# Shaping a minibinder against a bS18 alanine N-acetyltransferase

A phenylalanine stands out from the strands of this binding site, in a surface it shares with a tyrosine, an isoleucine and a methionine. The target is the [ribosomal protein bS18]-alanine N-acetyltransferase from Sphingomonadales, and its partner is a helical minibinder of 91 residues.

Target sequence: MTEAFSPEFGESWNENQCRSMLSLPGTKLILAQTNQDYCGFIISRTVLDEEELLMIAVSPGYQKKGLGRILLKKLIENARNRGITSIFLEVRSTNKAQILYGKFGFQKIGFRKAYYTGNDAQKFDAISYRLDL

Starting binder: SEERIEEFIDEIVEELREELSEFLRALEGARDRDEAIELFLKAARVFLREIKEKFPGMPEEELEDIVDRVFARLGFMPTLEEAARRFGREQ

Predicted complex (target, then binder):
């Protein structure tokens, strides 16, 4: 296979484009970089042998190109190397990232009934997930 | 030497305090998650560039340690954790 894929087609991501930037007590930052641009990140928190995924984010210009999968894969690899035994997260029930979490084996472990958020009087359910490492 | 590295870290932290303040103020005014994401990425670009320019030719492994030390001294990460909890629910 002698193929040169241009980054403009947005498909050739791997773990080498993500690096951990922090070893501070509790908080971890993983940045995703393509070419010479930062395009996404994870912020997570460690307590003992558990990791809480606080935020996974992809720049609007880079969304739907598999970067979320690469970031999550990097978090899981990093967590295993640190002896973490589980990763937790909480999302709104309407958040499509749940599809990504399911593909990685995250399992629903909790549900929080509707509550109001922001300036919107609408109720939003929250779902908690766990991945055993 | 470690003493010279500490001096450079002190210098970088002082140089970046204003940039951190600007980032935090902008983040407080962010209207939605996408704006917060772009503000964070913009700040990260600035911080990492300034640190790399202060240590030209330094091995990547050592540079990563310096980045961690600078971010710790700036107090950057407790604020990021708070912001991530604020915007992370909308994932």
């Amino acid at each position: 296979m002698t193929e040169a894929f241009s980054p403009e087609f947005g498909e050739s991501w791997n773990e080498n484009q993500c690096r951990s930037m922090l070893s501070l007590p509790g908080t971890k930052l993983i940045l995703a970089q393509t070419n010479q641009d930062y395009c996404g990140f994870i912020i997570s928190r460690t307590v003992l042998d558990e990791e809480e995924l606080l935020m996974i984010a992809v720049s609007p210009g880079y969304q739907k190109k598999g970067l979320g999968r690469i970031l999550l894969k990097k978090l899981i690899e990093n967590a295993r190397n640190r002896g973490i035994t589980s990763i937790f997260l909480e999302v709104r029930s309407t958040n499509k990232a749940q599809i990504l979490y399911g593909k990685f084996g995250f399992q629903k472990i909790g549900f929080r009934k509707a509550y109001y958020t922001g300036n919107d009087a609408q109720k939003f359910d929250a779902i908690s997930y766990r991945l055993d490492l | 030497s470690e003493e010279r590295i500490e001096e450079f870290i002190d210098e970088i932290v002082e140089e970046l305090r204003e940039e951190l303040s600007e980032f935090l103020r902008a983040l407080e005014g962010a209207r939605d998650r996408d704006e917060a994401i772009e503000l964070f990425l913009k700040a990260a670009r600035v911080f990492l560039r300034e640190i790399k320019e202060k240590f030209p030719g330094m091995p990547e492994e050592e540079l990563e340690d310096i980045v961690d030390r600078v971010f710790a001294r700036l107090g950057f990460m407790p604020t990021l954790e708070e912001a991530a909890r604020r915007f992370g629910r909308e994932q």

Every structure and outcome here comes from prediction, not from measurement. Each mutant is compared with the working design, the best so far, and its replacements are carried forward only if it improves on that design.

## Leu41→Ile

Binder Leu41, on helix 2, lies against target Tyr38, Cys39, Phe41 and Ser59. In the isoleucine mutant, the predicted association is weaker than in the working design. Isoleucine keeps the same neighbours, though binder Asp68 no longer rests on target Leu22. Branching close to the backbone may suit this helical position less well.

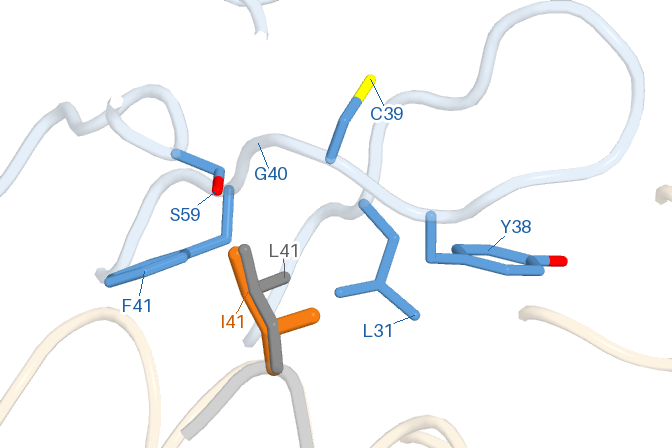
Leu41→Ile, with the old side chain gray, the new one orange and target residues, including Tyr38, Cys39, Phe41 and Ser59, blue. In every panel, a dashed line is a polar contact in that particular model; a bond that most other predictions lack is treated as absent in the text.

## Glu90→Asp

Glu90, in the binder's tail, leans on target Arg92 and forms a salt bridge with it. The aspartate mutant roughly keeps its predicted affinity. The bridge survives and a backbone hydrogen bond to target Asn95 appears, so a shorter acid seems sufficient.

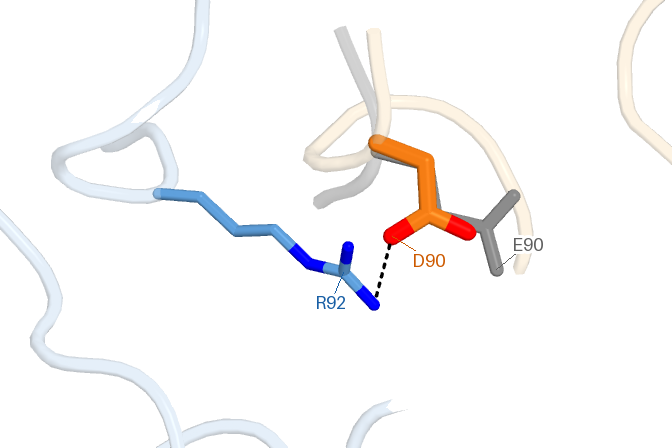
Glu90→Asp beside target Arg92.

## Ala44→Trp

Binder Ala44, on helix 2, just grazes target Leu31. With tryptophan present, the binder's hold is expected to loosen greatly. The mutant cannot be placed reliably, perhaps because an indole will not fit where a methyl group faced the strands.

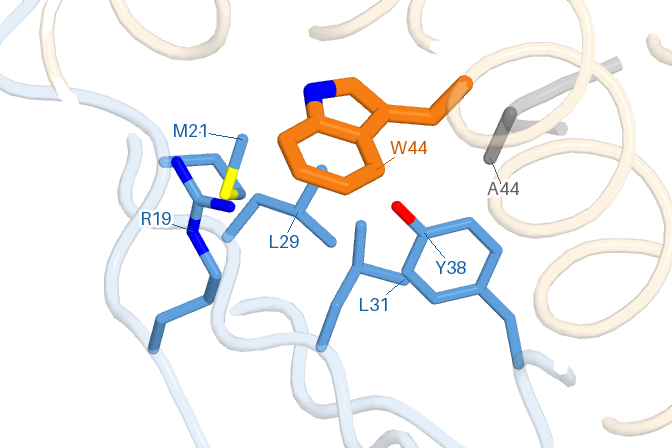
Ala44→Trp laid onto the earlier pose, near target Met21, Leu29, Leu31 and Tyr38.

## Arg33→Lys

Binder Arg33, on helix 2, lies along target Met55 and hydrogen-bonds to the backbone of target Ile56. Lysine here sharply weakens predicted binding, and no trustworthy pose emerges. Charge alone is apparently insufficient, since lysine retains it but lacks arginine's reach and its fan of hydrogen-bond donors.

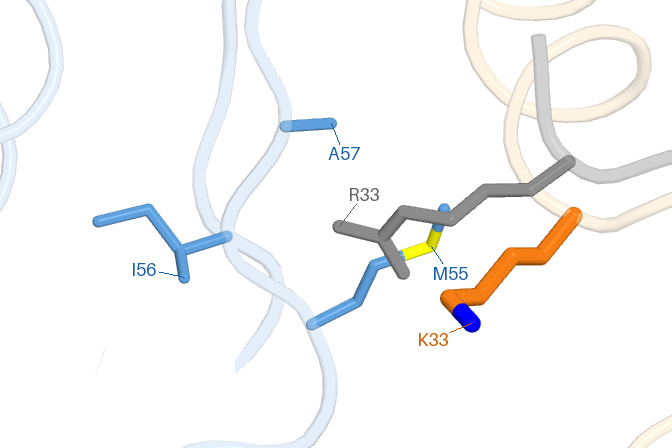
Arg33→Lys laid onto the earlier pose, with target Met55, Ile56 and Ala57.

## Arg85→Trp

Binder Arg85, on helix 4, pairs with target Glu52 and touches target Leu54, close to the like charge of target Arg45. Set against the working design, the mutant is predicted to bind more weakly. Tryptophan finds no lasting partner, and nearby binder Phe87 leaves target Met55. Losing the salt bridge probably outweighs any relief from repulsion.

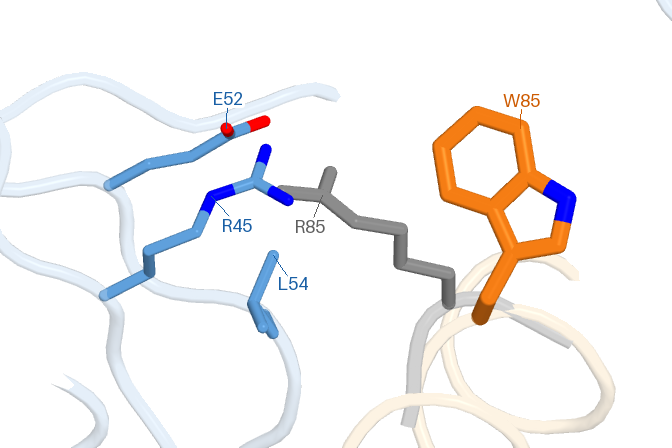
Arg85→Trp with target Arg45, Glu52 and Leu54.

## Glu60→Asp

Binder Glu60, on helix 3, only brushes target Arg19. Introducing aspartate is predicted to make little difference to binding. It settles against that arginine, but the contact seems to contribute little.

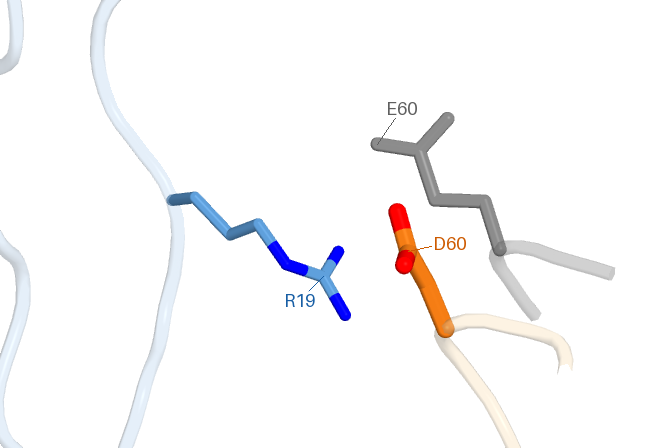
Glu60→Asp beside target Arg19.

## Asp34→Gly, Phe71→His and Gln91→Ser

Binder Asp34 on helix 2 meets target Pro60, binder Phe71 on helix 3 meets target Leu22, and the binder's terminal Gln91 skims target Asn95. In this mutant, the modelled interaction is weaker than in the working design. Glycine gives up the proline, histidine keeps the leucine, and serine rests on the asparagine. Binder Leu80 and Ala84 also lose hydrophobic contacts. Glycine may unsettle its helix, but no replacement can be singled out.

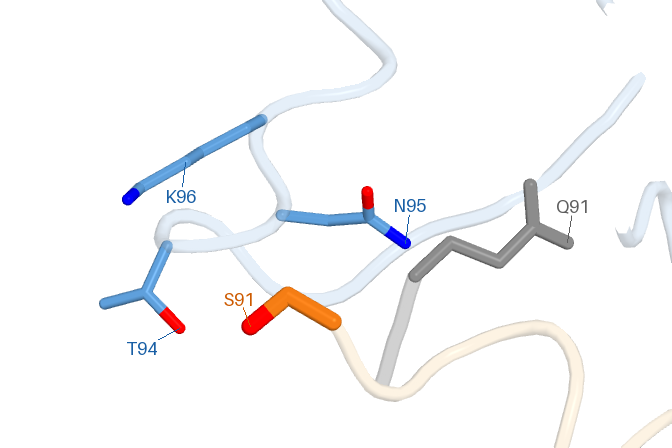
Gln91→Ser near target Thr94, Asn95 and Lys96, with the old binder laid onto the new pose.

## Arg33→Gln

Binder Arg33 spans target Met55 and the Ile56 backbone. The glutamine mutant loses much of its predicted affinity. It scarcely reaches the methionine and misses the backbone hydrogen bond, suggesting that this polar side chain is too short.

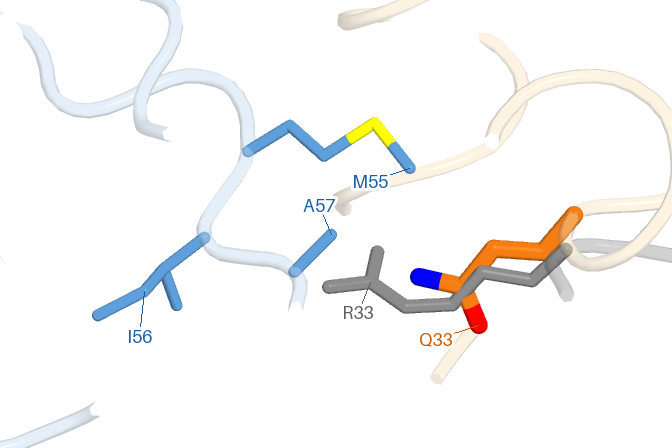
Arg33→Gln with target Met55, Ile56 and Ala57.

## Glu60→Ser, Leu80→Arg and Glu90→Gln

Binder Glu60 brushes target Arg19, binder Leu80 on helix 4 contacts target Ile43, and binder Glu90 pairs with target Arg92. With these replacements present, the predicted hold loosens severely. There is no dependable pose to inspect. Placing a charge against isoleucine is a plausible cause, though removing the acids may also matter.

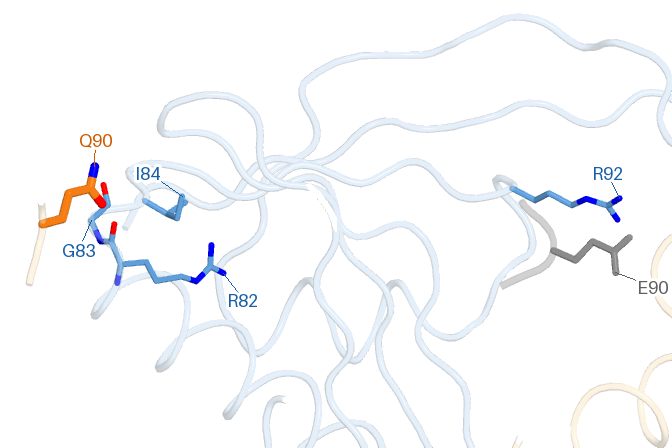
Glu90→Gln laid onto the earlier pose, with target Arg82, Gly83, Ile84 and Arg92.

## Leu80→Phe

Binder Leu80 sits against target Ile43. Phenylalanine here weakens computed binding. The ring still meets the isoleucine, but binder Ala84, a turn away, loses target Met55. The extra bulk may disturb the seating of helix 4.

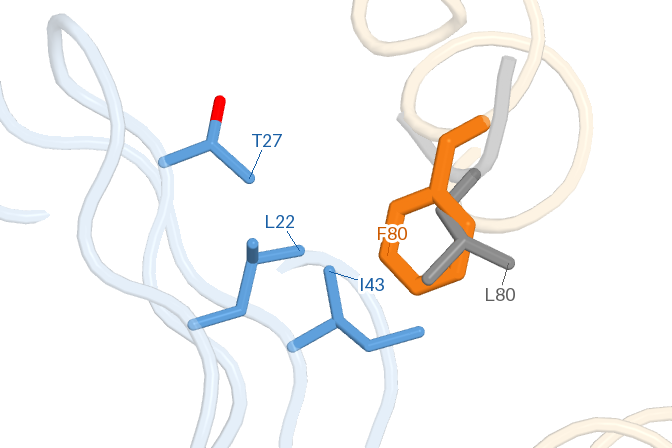
Leu80→Phe with target Leu22, Thr27 and Ile43.

## Phe40→Val, Ala72→Gln and Met77→Phe

Binder Phe40 on helix 2 touches target Phe41, binder Ala72 on helix 3 grazes target Leu24, and the binder's loop residue Met77 covers target Leu22 and Thr27. Compared with the working design, this mutant is predicted to bind more tightly, and all three replacements are carried forward.

Valine keeps target Phe41, glutamine has no stable contact, and the new phenylalanine lies on target Thr27 and Lys28. Binder Ile37, Ala44 and Arg89 gain target Met55, Leu31 and Val91, respectively. A smaller residue at position 40 may let helix 2 settle closer, although the credit cannot be divided.

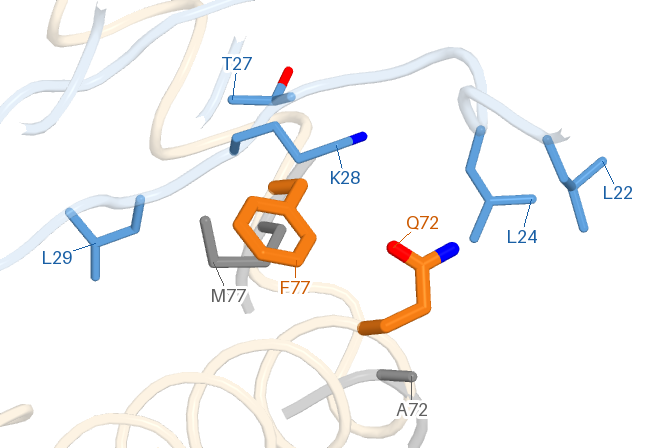
Met77→Phe and Ala72→Gln with target Leu22, Leu24, Thr27 and Lys28.

## Glu60→His

In the new working design, binder Glu60 hydrogen-bonds to target Tyr38. Introducing histidine is expected to leave binding about the same. It makes no persistent contact, so that hydrogen bond appears dispensable.

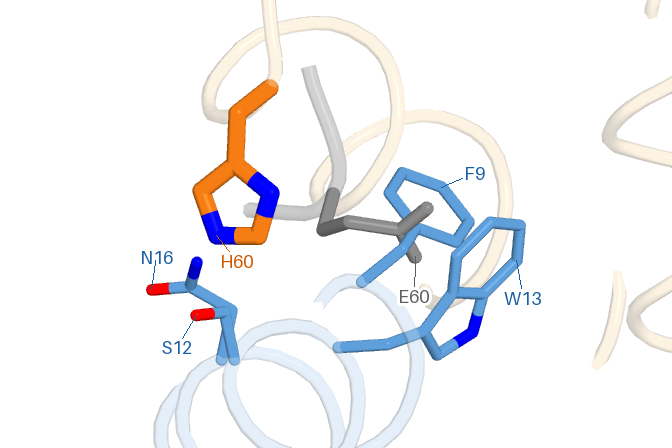
Glu60→His near target Phe9, Ser12, Trp13 and Asn16, with the old binder laid onto the new pose.

## Arg33→Met

Binder Arg33 still engages target Met55 and the Ile56 backbone. In the methionine mutant, the predicted association is far weaker. Contact with target Met55 remains, but the hydrogen bond disappears and the binder shifts. A long nonpolar chain seems to do only part of arginine's job.

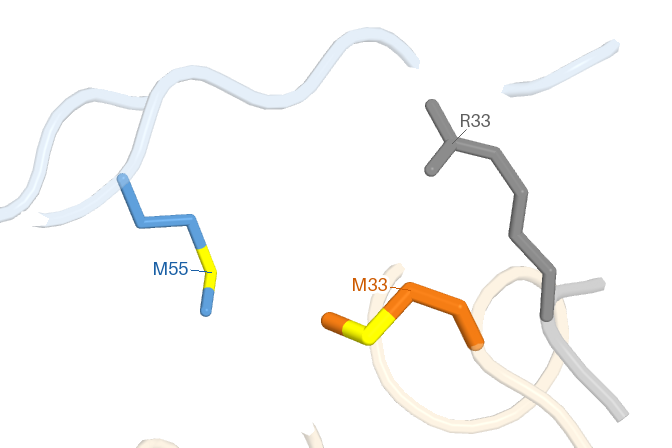
Arg33→Met beside target Met55, with the old binder laid onto the new pose.

## Glu60→Leu, Leu80→Asp and Glu81→Arg

Binder Glu60 bonds to target Tyr38, and binder Leu80 touches target Ile43. Its neighbour Glu81 engages target Thr27 and Leu54 and forms a salt bridge with target Arg45. This mutant suffers a large loss of predicted affinity. The pose moves, leucine only skims target Gln33 and Tyr38, and both new helix 4 residues disengage. An acid facing a hydrophobic patch and an arginine facing another arginine could each contribute.

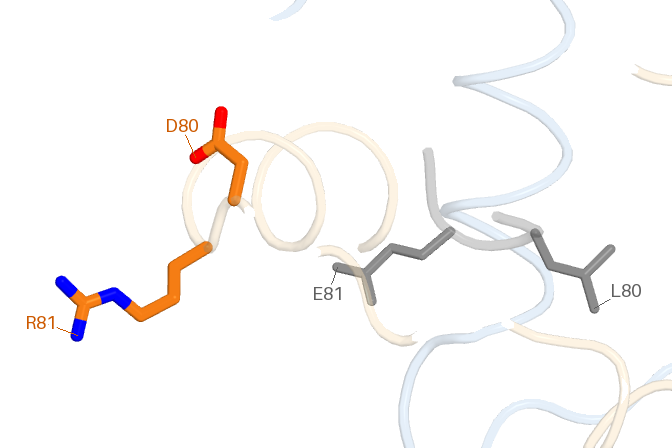
Glu81→Arg and Leu80→Asp, with the old binder laid onto the new pose and no target residue near enough to draw.

## Glu60→Leu, Phe71→Trp and Arg89→Pro

Binder Glu60 bonds to target Tyr38, and binder Phe71 now rests on target Leu29. Arg89, in the binder's tail, pairs with target Glu90 and contacts target Val91, Asn95 and Phe124. With these replacements, the hold is expected to slacken greatly.

In a shifted pose, leucine reaches target Met1, tryptophan meets target Met21 and Leu29, and proline touches target Leu54, Glu90 and Val91, with a backbone hydrogen bond to target Tyr101. The lost salt bridge may matter, but the contacts do not readily explain so large a drop.

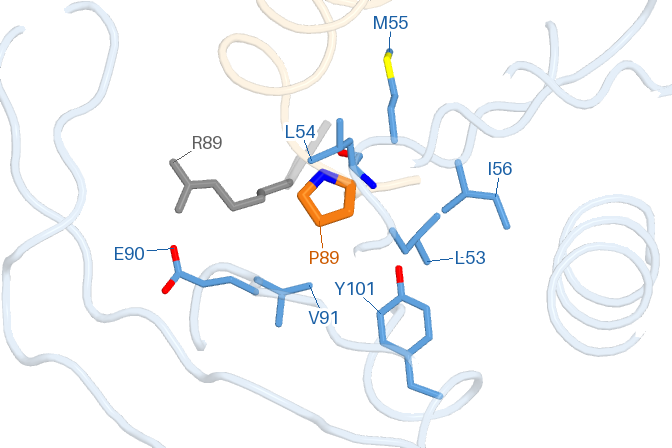
Arg89→Pro with target Leu54, Glu90, Val91 and Tyr101.

## Arg33→Phe, Arg45→Phe and Phe77→Leu

Binder Arg33 engages target Met55 and Ile56, binder Arg45 on helix 2 pairs with target Asp37 and leans on target Tyr38, and binder Phe77 covers target Thr27 and Lys28. Together, the replacements weaken predicted binding. The new rings keep target Met55 and Tyr38, while leucine meets target Leu22, Ser23, Thr27 and Leu29. Such packing probably cannot repay the missing backbone hydrogen bond and salt bridge.

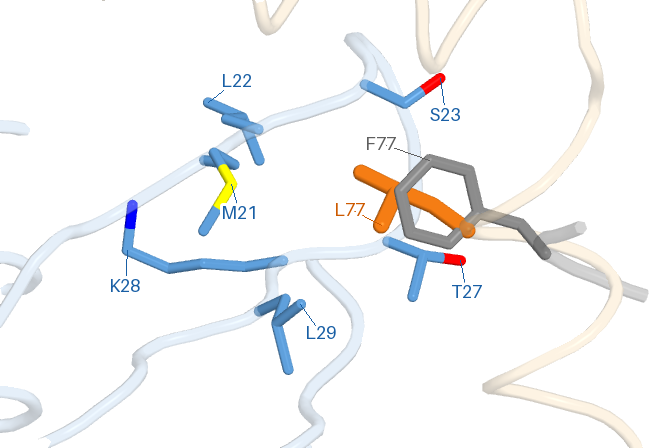
Phe77→Leu with target Leu22, Ser23, Thr27, Lys28 and Leu29.

## Phe76→Gln

Binder Phe76, at the end of helix 3, has no lasting contact with the target. Against the working design, the mutant binds more tightly in the prediction, so it becomes the working design. Glutamine makes no stable contact either. The pose shifts, bringing binder Phe71 onto target Leu31, while binder Phe77 and Glu81 release target Thr27 and binder Leu80 leaves target Ile43. The benefit is presumably indirect, as these contacts do not account for it.

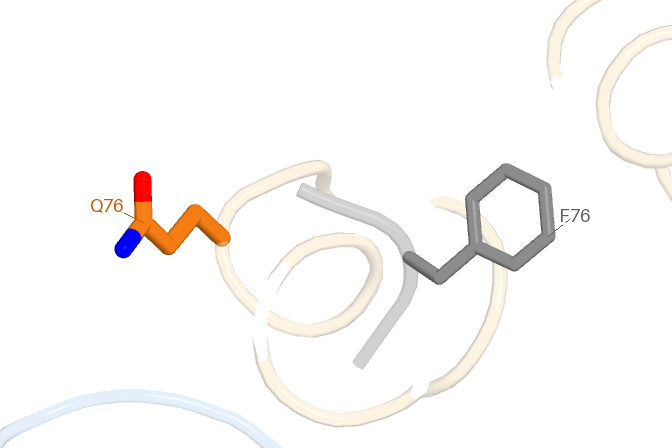
Phe76→Gln, with the old binder laid onto the new pose and no target residue near enough to draw.

## Ser21→Glu, Ala36→Phe and Gly75→Ala

Binder Ser21 on helix 1 and Ala36 on helix 2 have no settled target partners, while binder Gly75 on helix 3 grazes target Gly26 and Thr27. Adding these replacements is predicted to leave binding much the same, and they are not retained. Glutamate stays unengaged, phenylalanine reaches target Phe41, Ile43 and Met55, and alanine meets target Thr27. The binder shifts, however, and its Ala84 and Phe87 lose target Met55, so gains and losses may cancel.

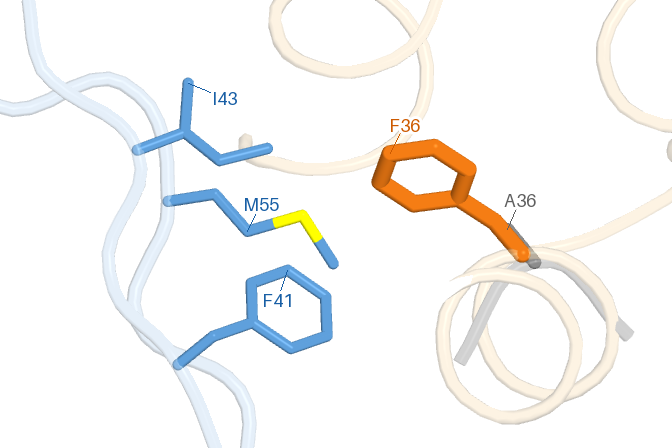
Ala36→Phe with target Phe41, Ile43 and Met55.

## The resulting design and what the target favors

The best design carries Phe40→Val, Ala72→Gln, Phe76→Gln and Met77→Phe. Its predicted binding is far better than at the start, and its interface is modelled with confidence.

Final binder: SEERIEEFIDEIVEELREELSEFLRALEGARDRDEAIELVLKAARVFLREIKEKFPGMPEEELEDIVDRVFQRLGQFPTLEEAARRFGREQ

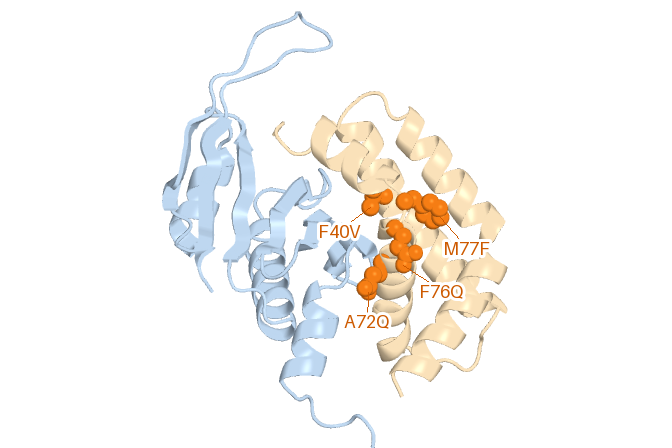
The final complex, with the target pale blue, the binder pale orange and side chains that differ from the start as orange spheres.

The predictions favor a close hydrophobic fit bordered by specific polar contacts. The clearest preference is for arginine at binder position 33, reaching past target Met55 to the Ile56 backbone. Along helix 2, binder Ile37, Val40, Leu41 and a small Ala44 cover the surface around target Phe41 and Tyr38, while binder Arg45 pairs with target Asp37. Binder Phe71 adds a ring over target Leu29 and Leu31.

On helix 4, the favored arrangement puts binder Ala84 and Phe87 against target Met55, with binder Glu81 and Arg85 opposite target Arg45 and Glu52. Leucine fares best of the residues tried at binder position 80. Position 60 tolerates aspartate or histidine, position 90 accepts either acid, and position 76 prefers glutamine to phenylalanine despite lacking a steady contact. The predictions argue against replacing binder Arg33, adding bulk at positions 44 or 80, or trading the Arg85 salt bridge for a ring. Charge at position 80 also looks unfavorable, though it appears only alongside other replacements.